# Reading a minibinder interface on a Vibrio adhesin

A tyrosine on a loop of this Vibrio adhesin offers its broad ring to a binder, amid other aromatic side chains and a mix of charges. Facing it is a minibinder of 78 residues. Nobody has measured binding here: every structure and outcome comes from a predictive model.

Target sequence: MNKVKKIKNKVLLLVATIVSIPCSYANEFLTEDFYLTCTDTTFSKKEMISKVGSKINISGYGKTETNTIKSYMPLGKDGVLFFLEEEDGYNSSQKRLRSVTIEPLSGEIRIGYNIATIFKDSGNLLETYHKDYMDCR

Starting binder: SENLREAIEKHAGRSAQEVTEILAAILKKNGISDYQIRHFKFEARGFPDDPGKVIKIFFEIFPDNPAFESMVRDLLAA

Predicted structure:
């Protein structure tokens, strides 16, 4: 009992030092690593989605796509929106803006994966892409 | 499957981008929604130097679609 209490107090202290950002400590998707198996809603195929530290991994079709979290914001009560690192688009005149939404719903977790491709010089939108995942567990 | 191997051989001289567009046209001809075609193309973009993997993705995604056999025939004939 005393060991568990000591460990919990240290964890609470560490989170308290992080809380200079608005109070989202109760949001486990922001603060914790997770490993989920989800169903792609477009094709009903299983994909693995994980967060390990600052990295989001999406595994399917024999590959893993890994992106670094750059920033975040709360999404509703218990959800989070992660903004991921930027990269070039189809060529060096374009960039891709990526984000992941995580939304807990009544015993289920819904995940959205969003991409916007823009022209670097103008900021004009070339295309958007959105992929939905359900039954994440 | 034998059809997968034949399709890969048939299109071995094409780029992944060419194969993707051939498959997108076949999907559209066979009544696949623009929504699903966009998602197929997104998955295919992950393999820009591997036309065989683009064909494998097609065989992974669409086997349960009622038009699948027709689409495979179109792919082998293209």
């Amino acid at each position: 009992m005393n060991k568990v209490k000591k460990i919990k107090n240290k964890v609470l202290l560490l989170v308290a030092t992080i809380v200079s950002i608005p109070c989202s400590y109760a949001n486990e998707f922001l603060t914790e690593d997770f490993y989920l198996t989800c169903t792609d809603t477009t094709f009903s195929k299983k994909e693995m989605i994980s967060k390990v530290g600052s990295k989001i991994n999406i595994s399917g079709y024999g590959k893993t796509e890994t992106n670094t979290i750059k920033s975040y914001m709360p999404l509703g009560k218990d959800g989070v929106l992660f903004f991921l690192e930027e990269e070039d688009g189809y060529n060096s005149s374009q960039k891709r803006l990526r984000s992941v939404t995580i939304e807990p719903l009544s015993g289920e977790i819904r995940i959205g994966y969003n991409i916007a491709t823009i022209f670097k010089d103008s900021g004009n939108l070339l295309e958007t892409y959105h992929k939905d995942y359900m039954d994440c567990r | 499957s034998e059809n997968l191997r034949e399709a890969i051989e048939k299109h071995a001289g094409r780029s992944a981008q060419e194969v993707t567009e051939i498959l997108a046209a076949i999907l559209k001809k066979n009544g696949i929604s623009d929504y699903q075609i966009r998602h197929f193309k997104f998955e295919a973009r992950g393999f820009p130097d591997d036309p065989g993997k683009v064909i494998k993705i097609f065989f992974e995604i669409f086997p349960d679609n009622p038009a699948f056999e027709s689409m495979v025939r179109d792919l082998l004939a293209a």

That tyrosine is the target's Y61. The binder's fourth helix lies against it and target F43, while the third helix runs past target T42, Y129 and E127. Each step edits the binder and is compared with the template, meaning the best design so far.

## Beside the target's T42 and F43

Does F62->E, in the fourth helix, help or hurt? It is predicted to hurt badly. Binder F62 only grazes target F43, yet with glutamate the model cannot place the binder reliably. So light a contact hardly explains this; the ring may also support the binder's own fold, which a charged group would do poorly.

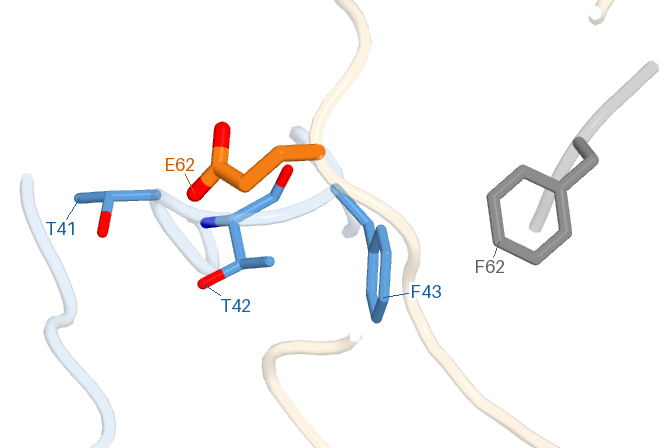
F62->E laid onto the template's pose near target T41, T42 and F43, with the old side chain gray, the new one orange and target residues blue. Only one of the repeated predictions is pictured each time, with dashes for its possible hydrogen bonds; the description keeps to bonds found in a majority of the models.

Would you call Y35->H together with I57->M beneficial, detrimental or neutral? Beneficial, by prediction, and the pair enters the template. In the third helix, Y35 rests against target T42, whereas histidine hydrogen-bonds to it. In the fourth, I57 scarcely reaches target Y61, whereas the longer, flexible methionine settles against the ring. Elsewhere, binder F42 gains contact with target K131, and binder K53 loses a hydrogen bond to the backbone of Y61. Either edit could account for the gain.

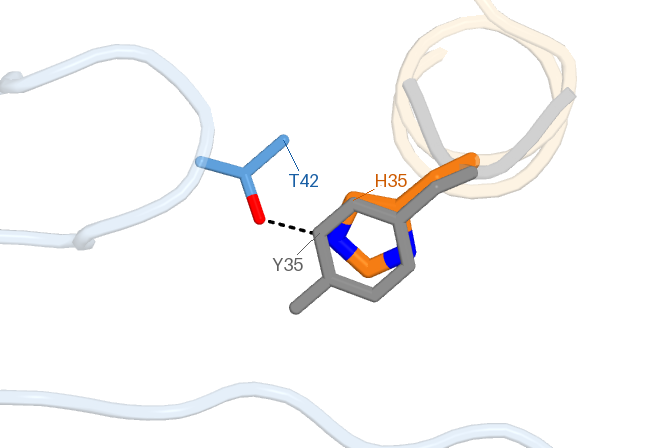
Y35->H beside target T42.

## Along the third helix and its neighbours

Does the F42->Y variant bind more or less avidly than the template? About equally, the model suggests, so the template stands. Binder F42, in the third helix, lies against target I115, Y129 and K131. Tyrosine keeps I115 and Y129, leaves K131, and uses its hydroxyl to hydrogen-bond with target E65 and R98. Such bonds may do little more than replace bonds to water.

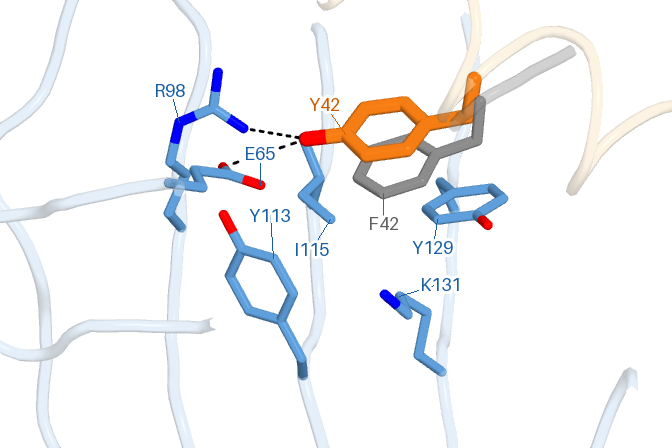
F42->Y among target E65, R98, Y113, I115, Y129 and K131.

What would you expect F62->P to do to the strength of binding? It is predicted to weaken it greatly. In this template F62 sits against target F43, and with proline no dependable complex emerges. Proline can disturb a helix, but since glutamate fares as poorly, the simpler inference is that the large hydrophobic ring is missed.

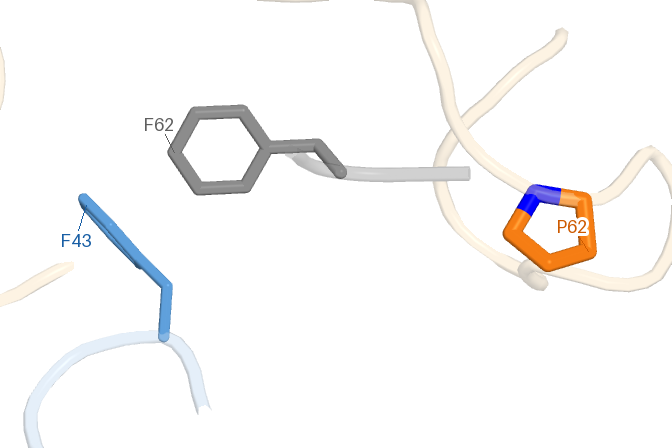
F62->P laid onto the template's pose beside target F43.

Do Q36->L and R45->D, both in the third helix, help or hurt? Together they hurt severely in the prediction, leaving the binder's placement uncertain. Binder Q36 hydrogen-bonds to the backbone of target T42 and leans on F43; leucine's side chain cannot make that bond. Binder R45 hydrogen-bonds to target Y90 and forms a salt bridge with E127, despite the like charge of target R96 nearby. Aspartate is shorter and would repel E127. Both losses are plausible causes, and this step cannot separate them.

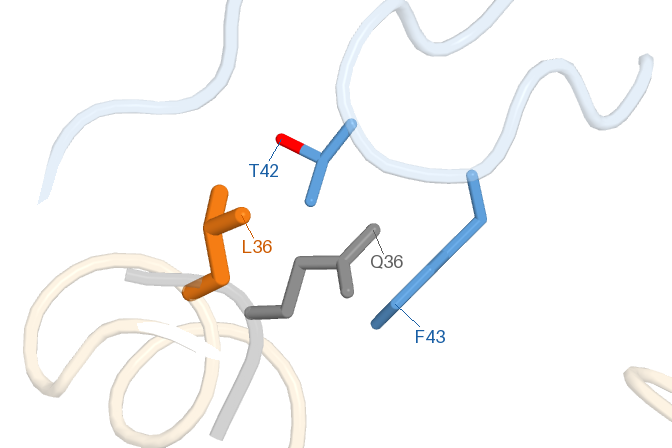
Q36->L laid onto the template's pose beside target T42 and F43.

Is Q36->M combined with F47->W beneficial, detrimental or neutral? The computed effect is strongly detrimental, again without a trustworthy arrangement of the chains. Methionine gives up glutamine's amide, and with it the means to bond to the backbone of target T42. Binder F47, in the loop after the third helix, lies over target G62 and K63, where tryptophan may be too bulky. Both variants lacking Q36 fare badly, but each carries another edit.

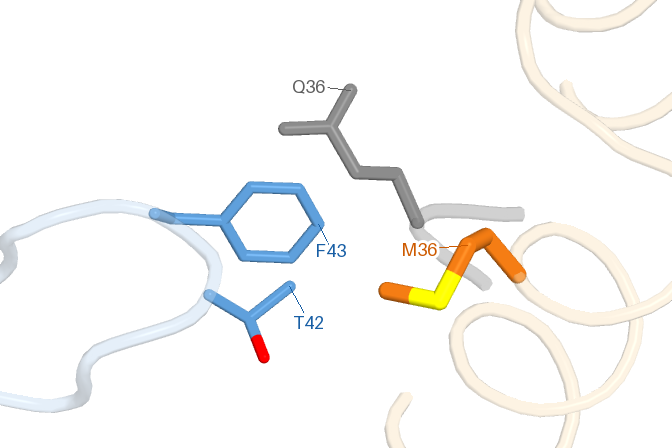
Q36->M laid onto the template's pose beside target T42 and F43.

## Around the target's charged residues

Should E60->Q, in the fourth helix, bind more or less avidly? Far less avidly, according to the model, which finds no convincing docking. Binder E60 hydrogen-bonds to target K45 through its backbone, which glutamine shares, so that contact does not explain the result. The edit keeps the shape and removes the charge, suggesting that an acid matters near this lysine.

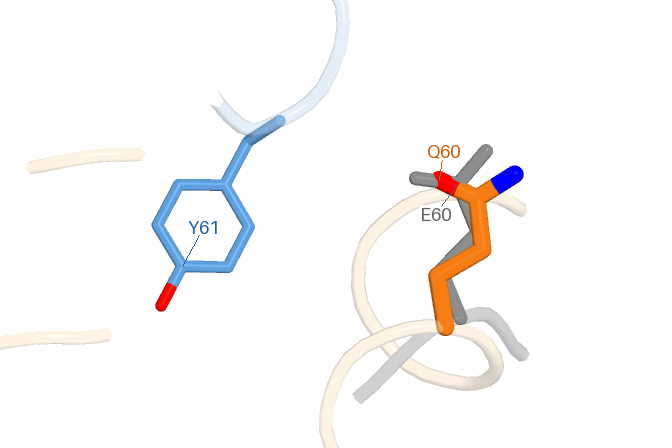
E60->Q laid onto the template's pose beside target Y61.

What might R45->F do to binding, if anything? The prediction is a large weakening. Arginine's hydrogen bond to target Y90 and salt bridge with E127 disappear, and phenylalanine merely brushes Y90. The binder shifts, and its F42 leaves target K131. Removing the like charge near target R96 does not make up for this. As with the variant carrying aspartate, the long, positive, hydrogen-bonding side chain seems to be what is missing.

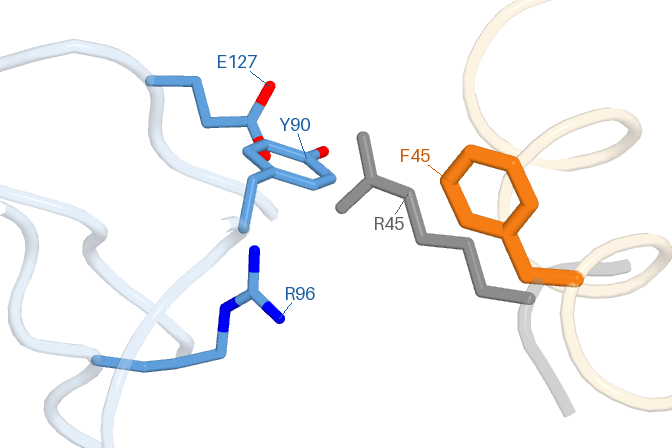
R45->F near target Y90, R96 and E127.

Does F42->Q help or hurt? Neither, as modelled, and phenylalanine stays. Glutamine keeps contact with target Y129, gives up I115 and K131, and hydrogen-bonds to target R96. Binder R45 also loses its salt bridge with E127, so that bridge alone may not explain arginine's value. Position 42 apparently does not need a ring.

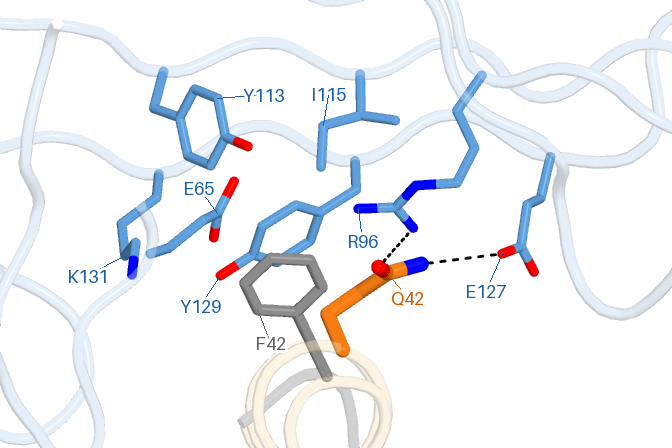
F42->Q among target E65, R96, Y113, I115, E127, Y129 and K131.

How would you judge P63->D, in the loop after the fourth helix: beneficial, detrimental or neutral? It is predicted to be beneficial and joins the template. The proline has no lasting contact with the target. Aspartate forms a salt bridge with target K45, and the neighbouring binder D64 now does too. Binder H39 and F42 lose contact with target K131, but gathering negative charge around the lysine's positive tip plausibly outweighs that.

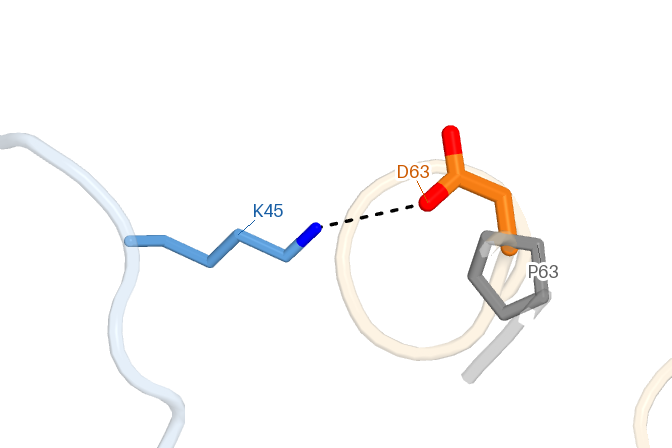
P63->D beside target K45.

## The binder's helices and the face around target Y61

Does I26->V, in the second helix, make the binder more or less avid? Less avid, by prediction, so isoleucine is kept. Neither residue makes a steady contact with the target, and the interface offers no explanation. The smaller valine may leave the binder's interior less well filled.

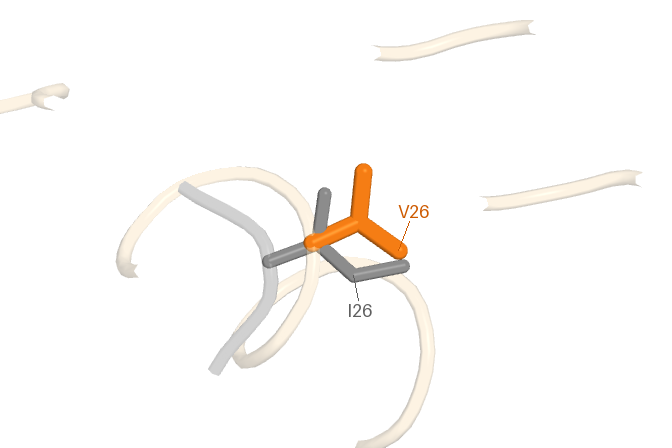
I26->V, with no target residue close enough to be drawn.

What do you expect from E60->M? A weakening of predicted binding. Methionine preserves both the backbone hydrogen bond to target K45 and the contact that E60 makes with target Y61 in this template. With those intact, the missing negative charge is again a reasonable suspect.

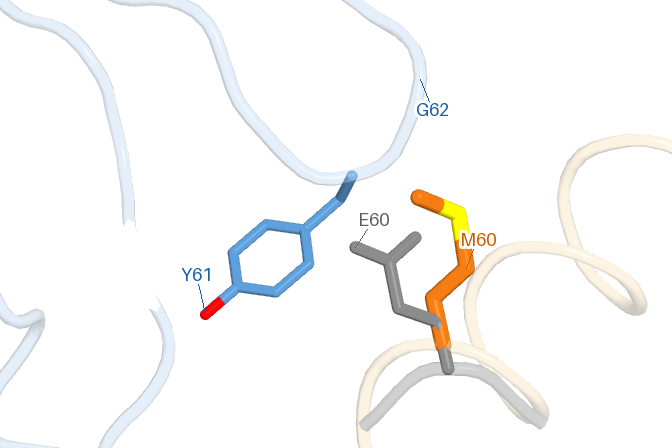
E60->M beside target Y61 and G62.

Does H35->K help or hurt? In the model it hurts a great deal. Histidine by now only skims target T42, and lysine does the same. The losses lie elsewhere: binder R38 no longer hydrogen-bonds to the backbone of target T128, and binder D64 loses its salt bridge with target K45. A long positive side chain a helical turn from R38 may unsettle it, though the local contacts do not show why.

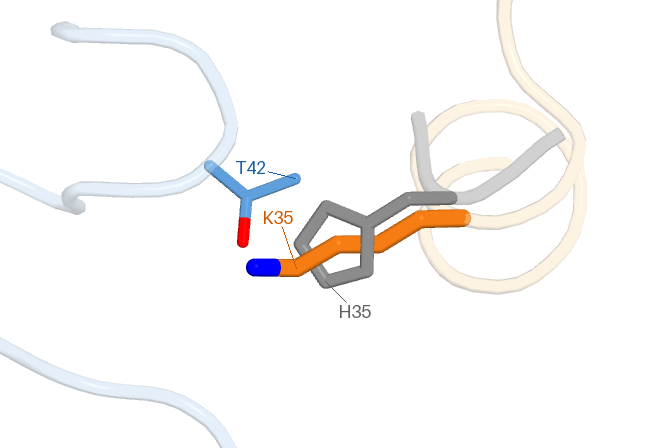
H35->K beside target T42.

Is M57->F beneficial, detrimental or neutral? Strongly detrimental, the prediction says. Both side chains lie against target Y61, but with phenylalanine present, binder E43 loses contact with that ring and lies against target K131. A rigid ring may crowd a space that the slimmer methionine shares with its neighbours.

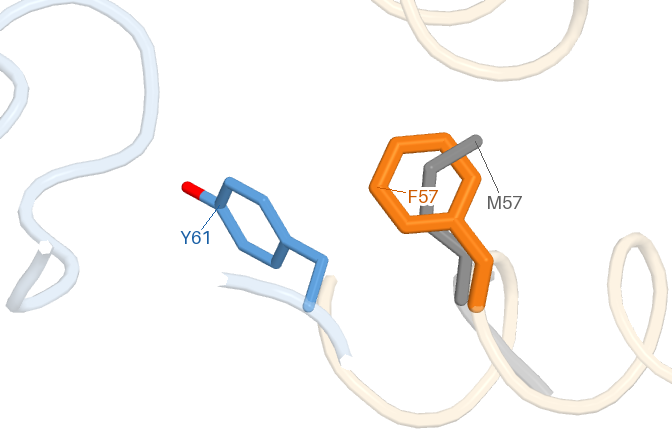
M57->F beside target Y61.

Would E60->G bind more or less avidly than the template? It is expected to bind far less avidly. The backbone bond to target K45 survives, but both position 60 and binder E43 lose contact with target Y61. E43 also trades the like charges of target D40 and E47 for that of E65. Glycine removes the side chain and tends to loosen helices. What it shares with glutamine and methionine is the absence of charge, which supports the inference that the acid matters.

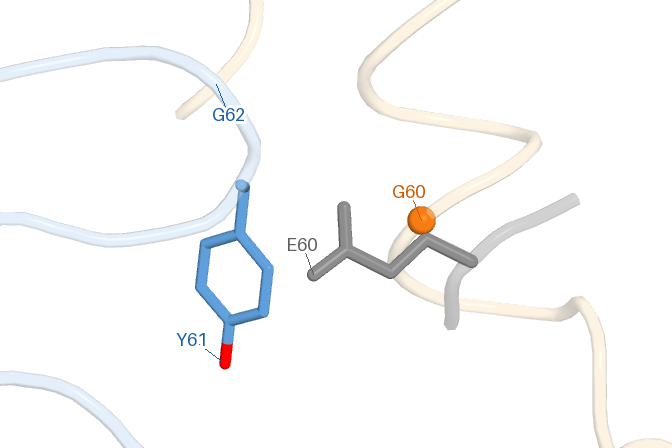
E60->G beside target Y61 and G62.

What would F42->R do to the strength of binding? Probably little: the prediction is about level, and the template is unchanged. Arginine keeps contact with target Y129 but not I115. Binder E43 moves away from target Y61, and also from the unfavourable D40 and E47. Every residue tried at position 42 reaches Y129, which may be all that this position requires.

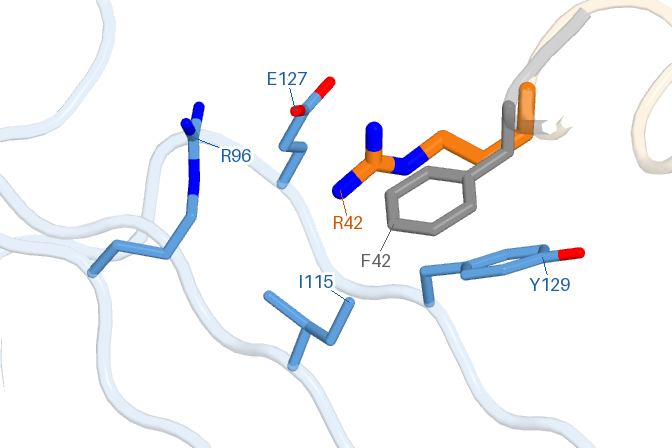
F42->R among target R96, I115, E127 and Y129.

Do G46->F and F47->V together help or hurt? They are predicted to hurt greatly. Binder G46, at the end of the third helix, hardly meets target K63, while phenylalanine there reaches target E65, R98 and I115. Valine at 47 keeps target K63 but loses G62. Binder E60 gains a hydrogen bond to the backbone of G62 and loses its bond to target K45. Binder R38 lets go of target T128, and binder H39 of target Y129. The added bulk may lever the helix away, although the smaller valine could equally be responsible.

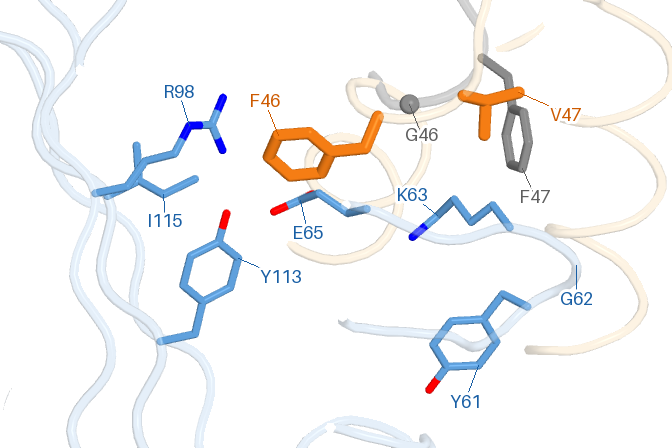
G46->F and F47->V near target Y61, G62, K63, E65, R98, Y113 and I115.

## What this target wants from a binder

The best design carries Y35->H, I57->M and P63->D. Its interface is modelled with confidence, and its predicted binding is far better than that of the start.

Final binder: SENLREAIEKHAGRSAQEVTEILAAILKKNGISDHQIRHFKFEARGFPDDPGKVIKMFFEIFDDNPAFESMVRDLLAA

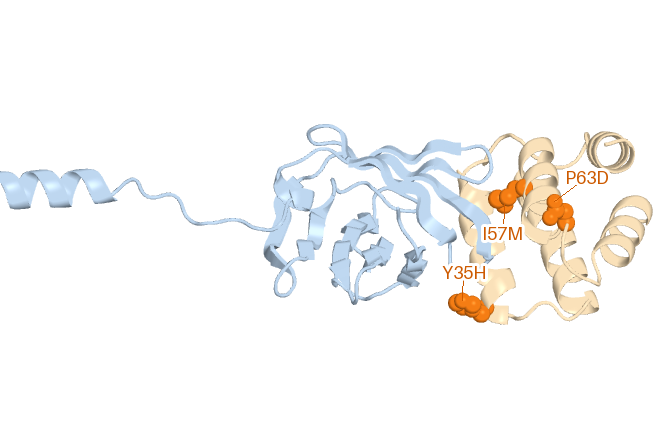
The whole final complex, with the target pale blue, the binder pale orange and the side chains that differ from the start as orange spheres.

The predictions favor hydrophobic cover for target F43 and Y61, supplied by binder M57, I61 and F62, with a flexible chain at 57 and the ring kept at 62. Around target K45 they favor acids: binder E60, D63 and D64. Toward target Y90 and E127 they favor the long, positive R45.

The modelled interface also rests on binder Q36 and H39 hydrogen-bonding to target T42, binder R38 to the backbone of target T128, binder E43 pairing with target K63 and K131, and binder F47 covering target G62 and K63. Of these, Q36 and F47 are changed only in pairs and the rest never, so their individual worth is uncertain. Binder position 42 is tolerant, accepting aromatic, polar or positive side chains that reach target Y129.

In the binder, the predictions argue against neutralizing E60, replacing F62 or R45, putting lysine at 35 or phenylalanine at 57, and trimming I26, even though it lies away from the target. New contacts alone are a poor guide, so check that each edit leaves the existing ones in place.